# A minibinder against a Microbulbifer DUF2235 protein

The surface that the binder covered on its target, a DUF2235 domain-containing protein from Microbulbifer, was formed by several strands, neighbouring helices and the end of the chain. It presented leucine, valine, phenylalanine and histidine side chains, along with a glutamate and polar loop residues.

Target sequence: MTLINNRIPTGKPIRSVVPKNTLAVAGFYGAGGANAGDNRALSALVGELGGSMFGPTEKRRARNYLVQGATHKKSLLLFGYSRGGTSAIKLANILGRMGISLNHLVVFDAHSVFDNRTFQLRYDNVHQAHNFFQRNPRSGGRYGWWGRNPYWGSPLVSTFIQVQQIDFTGNYYKKGIPVSHLNIVRQALASL

Starting minibinder, 64 residues: MSDLTLKELKIYAAARGLAREMSAASGSSSPADQEAENREILRILRRRYPGSSDRTLLRLIRGA

Co-folded model of the target and the binder:
């Protein structure tokens, strides 16, 4: 880690509370707005790490943000939830095509609208990846049909690294409340 | 820093949040108070993450 010598305004010492400039952290929201429960939990984590949140359709802006971090020798972290999980996986592959390393990819219930397909990392640019997902029958407040549910996540695979899969199917978020698309981020963060 | 596990990243984020909260509440960021703040953060995080050693927690706190 290289200590970045960026000046903070001189009115207050920065060392006790200000993040060091060694990380560039991006997160992709799921649908439902920034204040929806799991989006809020994700945003809080990314914000505490000194990062920025992006909408699931803002891959280019998130890419530019992370590329700028890479040019400043920062470690790159990328988080994504639901539709934003799919966006995060796609951006990881875009960075890989560009030859840009991604230190951590963390995905929560990445969402494929029609087929719940396994997602793939296509390049040797991601150093670590965690994939939290669930396929509980009543995820998202809608019943799951027999092989399809738009509120399920899917596995994430790579031929270059072992993606750590954490499957919450059959697990409970709180007593009597199964893990679902709407609480998986909070469940995943609590499980750490 | 690039080698942090996901759990360590979560703890690090918590340490940064606590440091910010304590600095805002005191209205002071005097360097003389830094070790006292780090020890208070350690006390809180030790309770929250009992499986992590004091050395690990202090490393994350001091990096924050």
């Amino acid at each position: 880690m290289t200590l970045i010598n960026n000046r903070i305004p001189t009115g207050k010492p920065i060392r006790s509370v200000v993040p060091k400039n060694t990380l560039a952290v991006a997160g992709f929201y799921g649908a439902g707005g920034a204040n929806a429960g799991d989006n809020r939990a994700l945003s809080a984590l990314v914000g505490e790490l000194g990062g920025s949140m992006f909408g699931p359709t803002e891959k280019r802006r998130a890419r530019n943000y992370l590329v700028q971090g890479a040019t400043h020798k920062k470690s790159l972290l990328l988080f994504g939830y639901s539709r934003g999980g799919t966006s995060a996986i796609k951006l990881a592959n875009i960075l890989g095509r560009m030859g840009i390393s991604l230190n951590h990819l963390v995905v929560f219930d990445a969402h494929s609208v029609f087929d719940n397909r396994t997602f793939q990392l296509r390049y040797d640019n991601v150093h670590q990846a965690h994939n939290f997902f669930q396929r509980n029958p009543r995820s998202g407040g809608r019943y799951g049909w027999w092989g399809r549910n738009p509120y399920w996540g899917s596995p994430l695979v790579s031929t270059f690294i072992q993606v750590q899969q954490i499957d919450f199917t059959g697990n409970y978020y709180k007593k009597g409340i199964p893990v679902s698309h709407l609480n998986i981020v909070r469940q995943a963060l609590a499980s750490l | 820093m690039s080698d942090l596990t996901l759990k360590e990243l979560k703890i690090y984020a918590a340490a940064r949040g606590l440091a910010r909260e304590m600095s805002a509440a005191s209205g002071s960021s005097s360097p003389a108070d830094q070790e006292a703040e780090n020890r208070e953060i350690l006390r809180i995080l030790r309770r929250r993450y009992p499986g992590s050693s004091d050395r690990t927690l202090l490393r994350l706190i001091r990096g924050a």

Every structure and outcome here reflects a computational prediction of the interface, and none was measured in a laboratory.

The starting binder met the target mainly through its first helix, from Leu6 to Arg20. Each candidate was made from the best design so far, called the parent sequence, and compared with it.

## Candidate 1: p.Leu6Tyr/p.Gly63Glu

As a result of p.Leu6Tyr/p.Gly63Glu, predicted affinity fell. In helix 1, Tyr6 kept the leucine's contacts with target Val106, His130, Phe132 and Leu192 and added a hydrogen bond to the backbone of Ala188. In helix 3, Glu63 grazed target Lys20, where glycine had made no lasting contact. The binder's N-terminus also gained contacts, so the interface did not explain the decline, and neither mutation could be blamed alone.

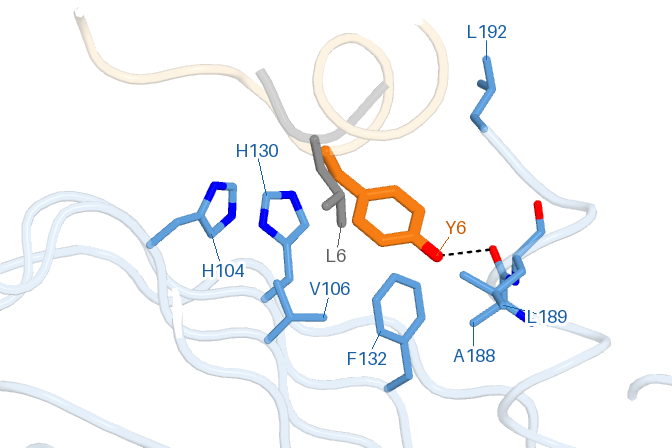
The p.Leu6Tyr site with target Val106, His130, Phe132, Ala188 and Leu192, showing the old side chain in gray, the new one in orange and target residues in blue. Each close-up shows one of several predicted models, with close polar atoms joined by dashes; the discussion ignores those that don't recur across predictions.

## Candidate 2: p.Lys10Val

After p.Lys10Val, the binder was predicted to hold the target more tightly than the parent sequence did. Lys10, in helix 1, had hydrogen-bonded to the backbone of target Leu189 and rested against Leu192. Valine lay against target Leu45 and Leu192 in a shifted pose, while binder Arg16 lost its contact with target Leu49 and binder Gly17 its bond to target Glu48. A compact nonpolar side chain probably suited these leucines better than a charged one. The mutation was carried forward.

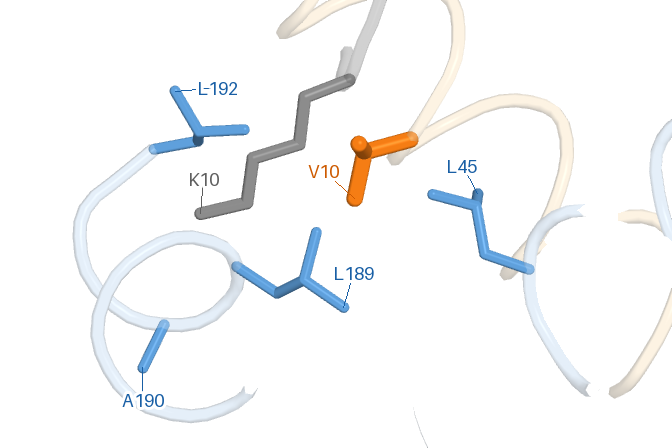
The p.Lys10Val site with target Leu45, Leu189, Ala190 and Leu192.

## Candidate 3: p.Ser2Asn

The short version for p.Ser2Asn was likely no change in binding. In the binder's N-terminal loop, a backbone hydrogen bond to target Asn103 gave way to a hydrogen bond to target Ser75 as the pose moved. This looked like an even exchange of polar contacts, and serine stayed.

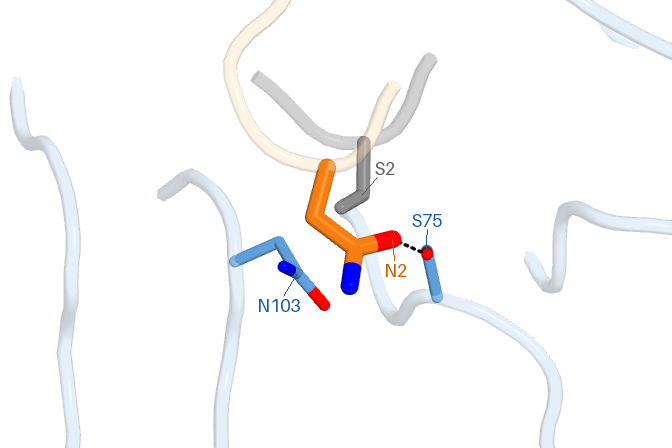
The p.Ser2Asn site with target Ser75 and Asn103.

## Candidate 4: p.Tyr49Lys

With p.Tyr49Lys, much of the predicted affinity was lost. Tyr49, in a binder loop, had leaned on target Leu192, and the lysine variant could not be placed reliably on the target. A flexible, charged side chain was probably a poor substitute for a ring beside that leucine.

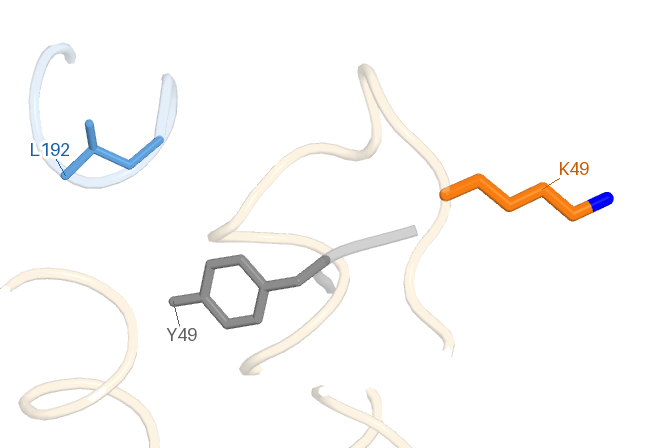
The p.Tyr49Lys variant laid onto the earlier pose, with target Leu192.

## Candidate 5: p.Tyr49Phe

After p.Tyr49Phe, the modelled binder held on about as tightly as the parent sequence. The pose shifted, and Phe49 only brushed target Leu192. Taken with the lysine result, this suggested that the aromatic ring mattered more than the hydroxyl, perhaps partly for the binder's own fold. Tyrosine was retained.

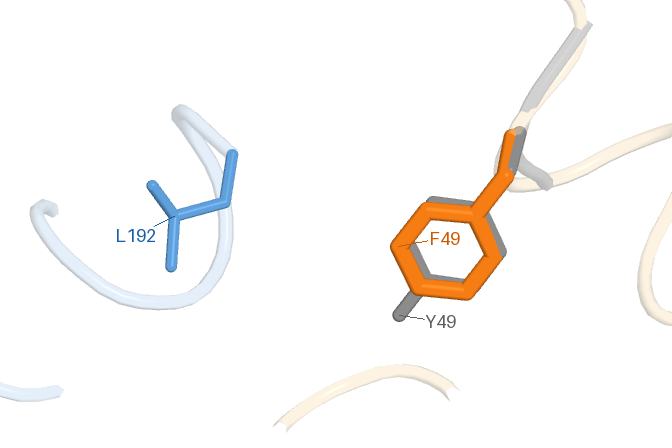
The p.Tyr49Phe site with target Leu192, the old binder laid onto the new pose.

## Candidate 6: p.Arg55Glu

For p.Arg55Glu, the verdict was likely much worse binding. Arg55, in helix 3, had no consistent partner on the target, yet the variant had no dependable pose. No lost contact at this position accounted for that, although reversing a charge can disturb a binder's internal electrostatics.

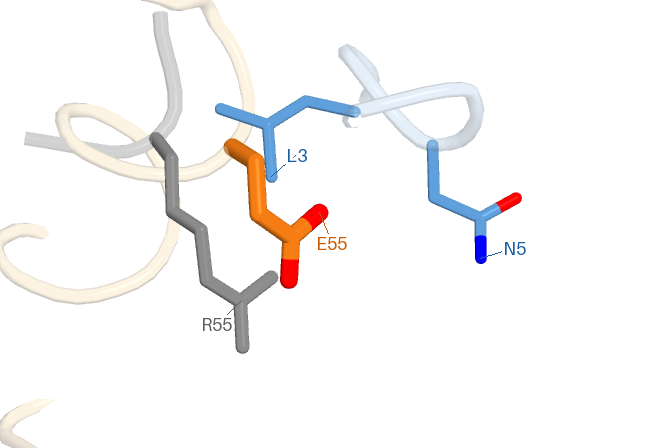
The p.Arg55Glu variant laid onto the earlier pose, with target Leu3 and Asn5.

## Candidate 7: p.Leu9Ile/p.Arg62Ala

As a result of p.Leu9Ile/p.Arg62Ala, predicted affinity was gained. In the parent sequence, Leu9 of helix 1 had touched target Leu77, whereas isoleucine also reached Leu49 and His104. In helix 3, Arg62 had lain against target Pro9 and Ile14, and alanine met Ser16 instead. The pose shifted, with binder Asp3 gaining hydrogen bonds to target Asn103 and His127, and binder Leu4 meeting target Val17.

The branched isoleucine may have fitted the nonpolar surface better, or the smaller alanine may have let the binder settle differently. Neither was tested alone, and both were carried forward.

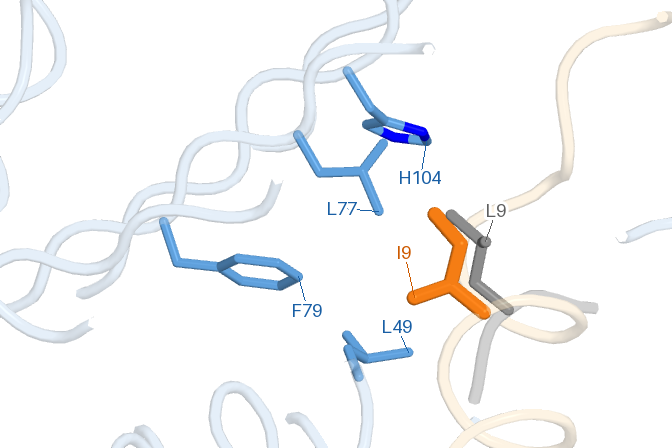
The p.Leu9Ile site with target Leu49, Leu77, Phe79 and His104.

## Candidate 8: p.Leu6Gln

After p.Leu6Gln, the binder was expected to hold on far more loosely than the parent sequence. Leu6 had nestled among target Val106, His130, Phe132 and Leu192, and with glutamine no trustworthy arrangement emerged. Glutamine is close to leucine in size, so the likely problem was burying a polar amide in a largely hydrophobic pocket.

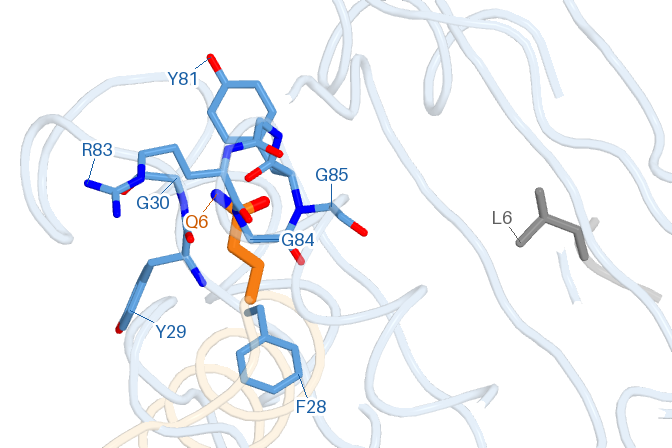
The p.Leu6Gln variant laid onto the earlier pose, with target residues including Phe28, Tyr29, Tyr81 and Arg83.

## Candidate 9: p.Leu6Val/p.Ala13Met

In short, p.Leu6Val/p.Ala13Met likely made binding much worse. Leu6 had occupied the pocket by target Phe132, and Ala13, two turns along helix 1, had sat against target Leu49. The variant's placement was uncertain. Valine may have been too short for the pocket, or methionine too large for the alanine's space, but the pair did not separate these possibilities.

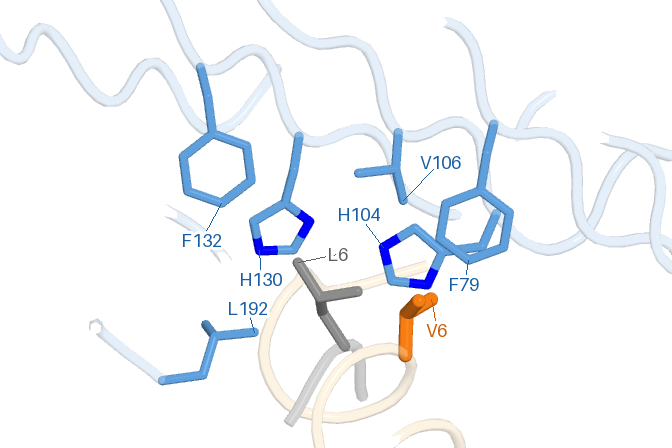
The p.Leu6Val site laid onto the earlier pose, with target Phe79, Val106, His130, Phe132 and Leu192.

## Candidate 10: p.Arg55Glu

When p.Arg55Glu was applied to the updated parent sequence, computed affinity again dropped sharply. Neither side chain engaged the target steadily from helix 3, but the pose moved. Binder Asp3 lost its hydrogen bonds to target Asn103 and His127, and binder Leu4 left target Val18, while binder Asn38 picked up target Ile14. The harm therefore appeared to be indirect.

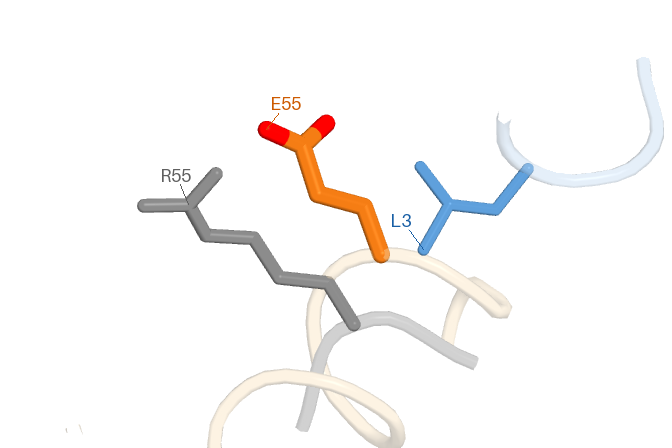
The p.Arg55Glu site with target Leu3, the old binder laid onto the new pose.

## Candidate 11: p.Lys7Phe

After p.Lys7Phe, the predicted hold on the target was far looser than that of the parent sequence. Lys7, in helix 1, had lain along target Leu192, and the variant found no convincing pose. Lysine can offer its carbon chain to a leucine while keeping its charge in water, an arrangement that a rigid ring may have been unable to reproduce.

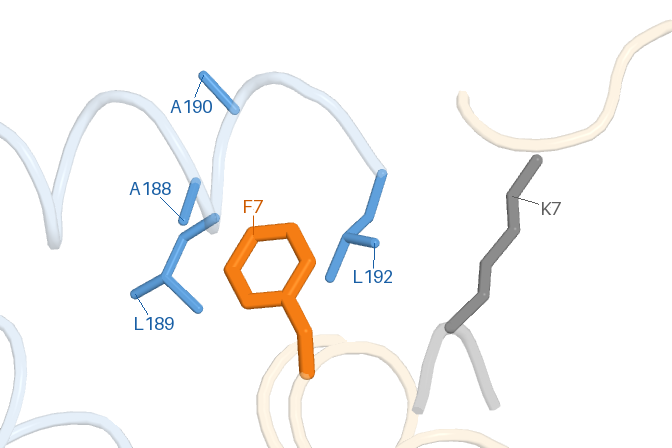
The p.Lys7Phe variant laid onto the earlier pose, with target Ala188, Leu189, Ala190 and Leu192.

## Candidate 12: p.Asp3Glu

The short version for p.Asp3Glu was likely unchanged binding. From the N-terminal loop, glutamate kept the hydrogen bonds to target Asn103 and His127 and added one to Gln128, but no longer packed against Asn103. The longer side chain's flexibility may have offset the added bond. Aspartate stayed.

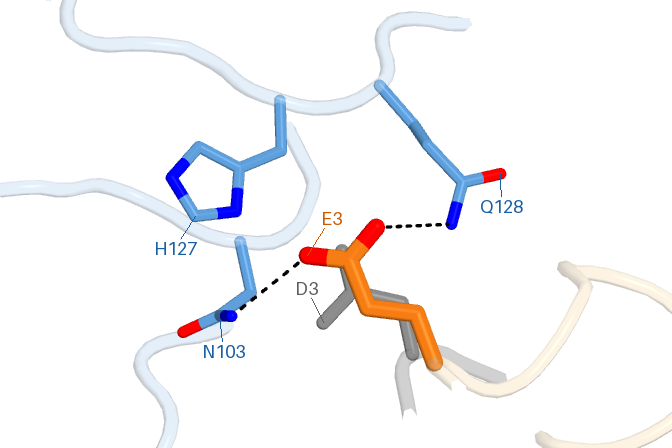
The p.Asp3Glu site with target Asn103, His127 and Gln128.

## Candidate 13: p.Ala19Arg

As a result of p.Ala19Arg, predicted affinity rose. Neither alanine nor arginine made a persistent target contact from this helix 1 position, so the contacts left the gain unexplained. An effect on the binder's own helix or charge distribution was possible. The mutation joined the parent sequence.

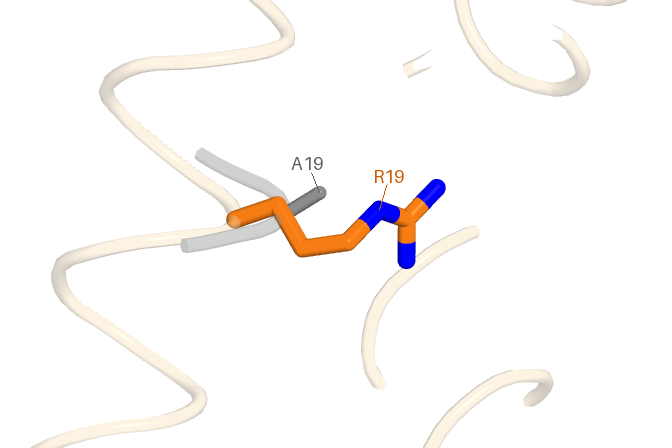
The p.Ala19Arg site, with no target residue close enough to be drawn.

## Candidate 14: p.Tyr12Asp/p.Ala13Trp

After p.Tyr12Asp/p.Ala13Trp, the binder was predicted to grip far more weakly than the parent sequence. In helix 1, Tyr12 had covered target Val18, Leu23 and Leu49, with binder Ala13 also against that last leucine. The variant could not be positioned with confidence. Aspartate would put a charge on a nonpolar patch and tryptophan could crowd a close approach, so either might have been responsible.

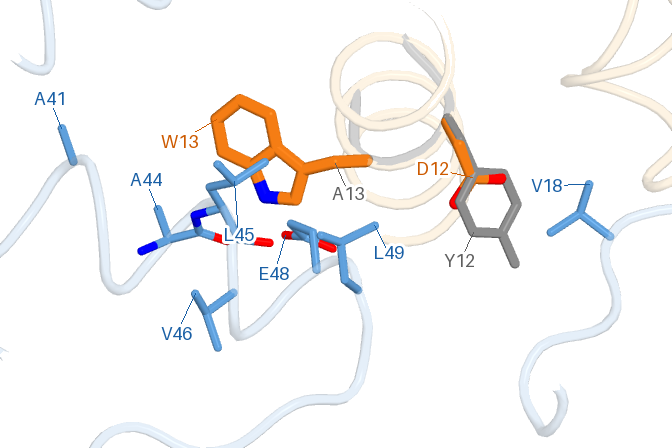
The p.Tyr12Asp/p.Ala13Trp variant laid onto the earlier pose, with target Val18, Leu45, Glu48 and Leu49.

## Candidate 15: p.Met1His

For p.Met1His, the summary was likely no change in binding. The binder's first residue went from skimming target Ser75 to skimming Asn103, and binder Ala62 gained a contact with target Ile14. Such a lightly engaged terminus probably contributed little with either side chain, and methionine was kept.

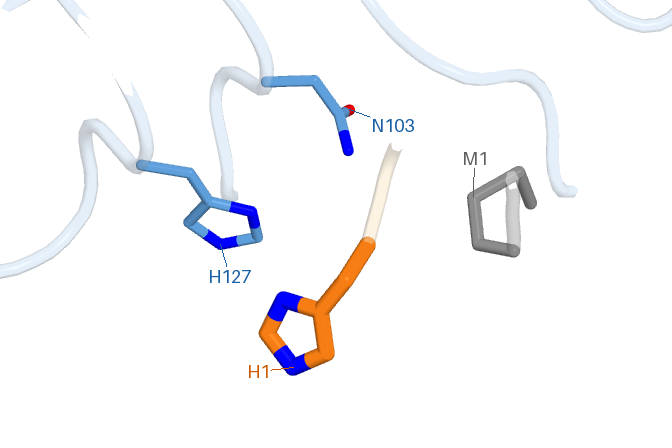
The p.Met1His site with target Asn103 and His127, the old binder laid onto the new pose.

## Candidate 16: p.Ser2Tyr/p.Arg55Glu

With p.Ser2Tyr/p.Arg55Glu, predicted affinity was neither gained nor lost. Ser2 had no stable target contact in this parent sequence, whereas tyrosine lay against target Asn103 and His127 and made a backbone hydrogen bond to the latter. Position 55, previously unengaged, just reached target Ile14, and binder Leu4 lost target Val18.

Tyr2 may have compensated for a charge reversal that had been costly alone. However, the parent sequence now also contained Arg19, so the tolerance could not be assigned to tyrosine. The pair was not adopted.

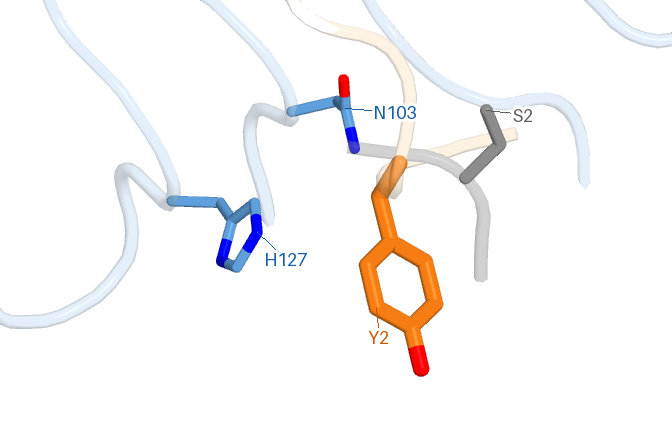
The p.Ser2Tyr site with target Asn103 and His127.

## Candidate 17: p.Leu6Phe

After p.Leu6Phe, the binder was expected to hold on about as tightly as the parent sequence. Phenylalanine kept the leucine's partners and extended to target Phe79 and Phe108, while binder Arg59 gained a backbone hydrogen bond to target Ser16. The pocket apparently had room for a larger hydrophobic group without rewarding it, and leucine remained.

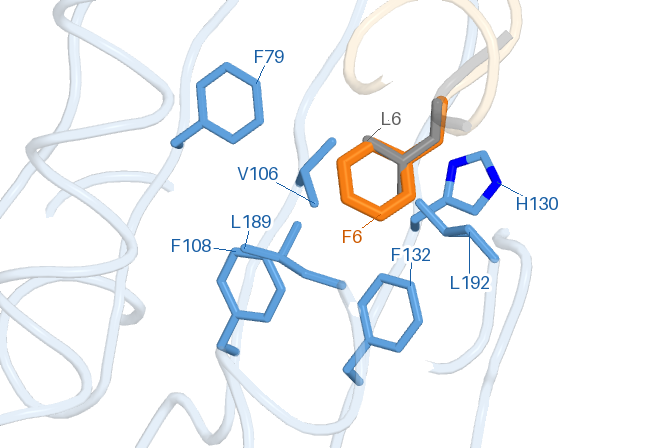
The p.Leu6Phe site with target Phe79, Val106, Phe108, His130, Phe132 and Leu192.

## The resulting design and the target's preferences

The best design overall was candidate 13, which carried p.Leu9Ile/p.Lys10Val/p.Ala19Arg/p.Arg62Ala. It was predicted to bind far better than the start, with a confidently modelled interface.

Final sequence: MSDLTLKEIVIYAAARGLRREMSAASGSSSPADQEAENREILRILRRRYPGSSDRTLLRLIAGA

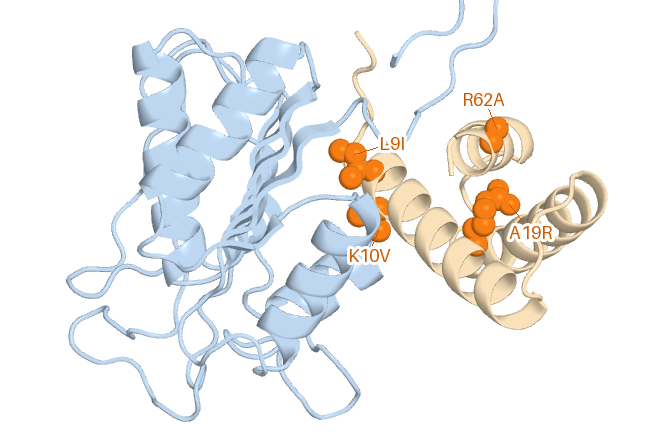
The whole final complex, with the target in pale blue, the binder in pale orange and the side chains that differ from the start as orange spheres.

The predictions favored a hydrophobic face on binder helix 1. Position 6 suited leucine or phenylalanine in the pocket formed by target Val106, His130, Phe132 and Leu192, and position 10 did better with valine than lysine beside target Leu192. Binder Ile9, which arrived together with Ala62, met target Leu49, Leu77 and His104. The ring of binder Tyr12 and the small Ala13 completed the cover over target Leu49.

Polar contacts bordered this face. In the final model, target Glu48 formed hydrogen bonds with binder Arg16 and Gly17 and a salt bridge with binder Arg20. At the other end, binder Leu4 made a backbone hydrogen bond to target Gln128 and rested on Val18. These binder positions were never varied, while single substitutions at positions 1 to 3 made little predicted difference.

Elsewhere in the binder, the predictions favored lysine over phenylalanine at position 7, an aromatic ring over lysine at 49, and arginine at 19 and 55, even though neither arginine steadily touched the target. They argued against glutamine at 6 and against glutamate at 55 as a lone mutation. Tyrosine or valine at 6, aspartate at 12, bulky residues at 13 and glutamate at 63 were disfavored less certainly, because each appeared only alongside another mutation.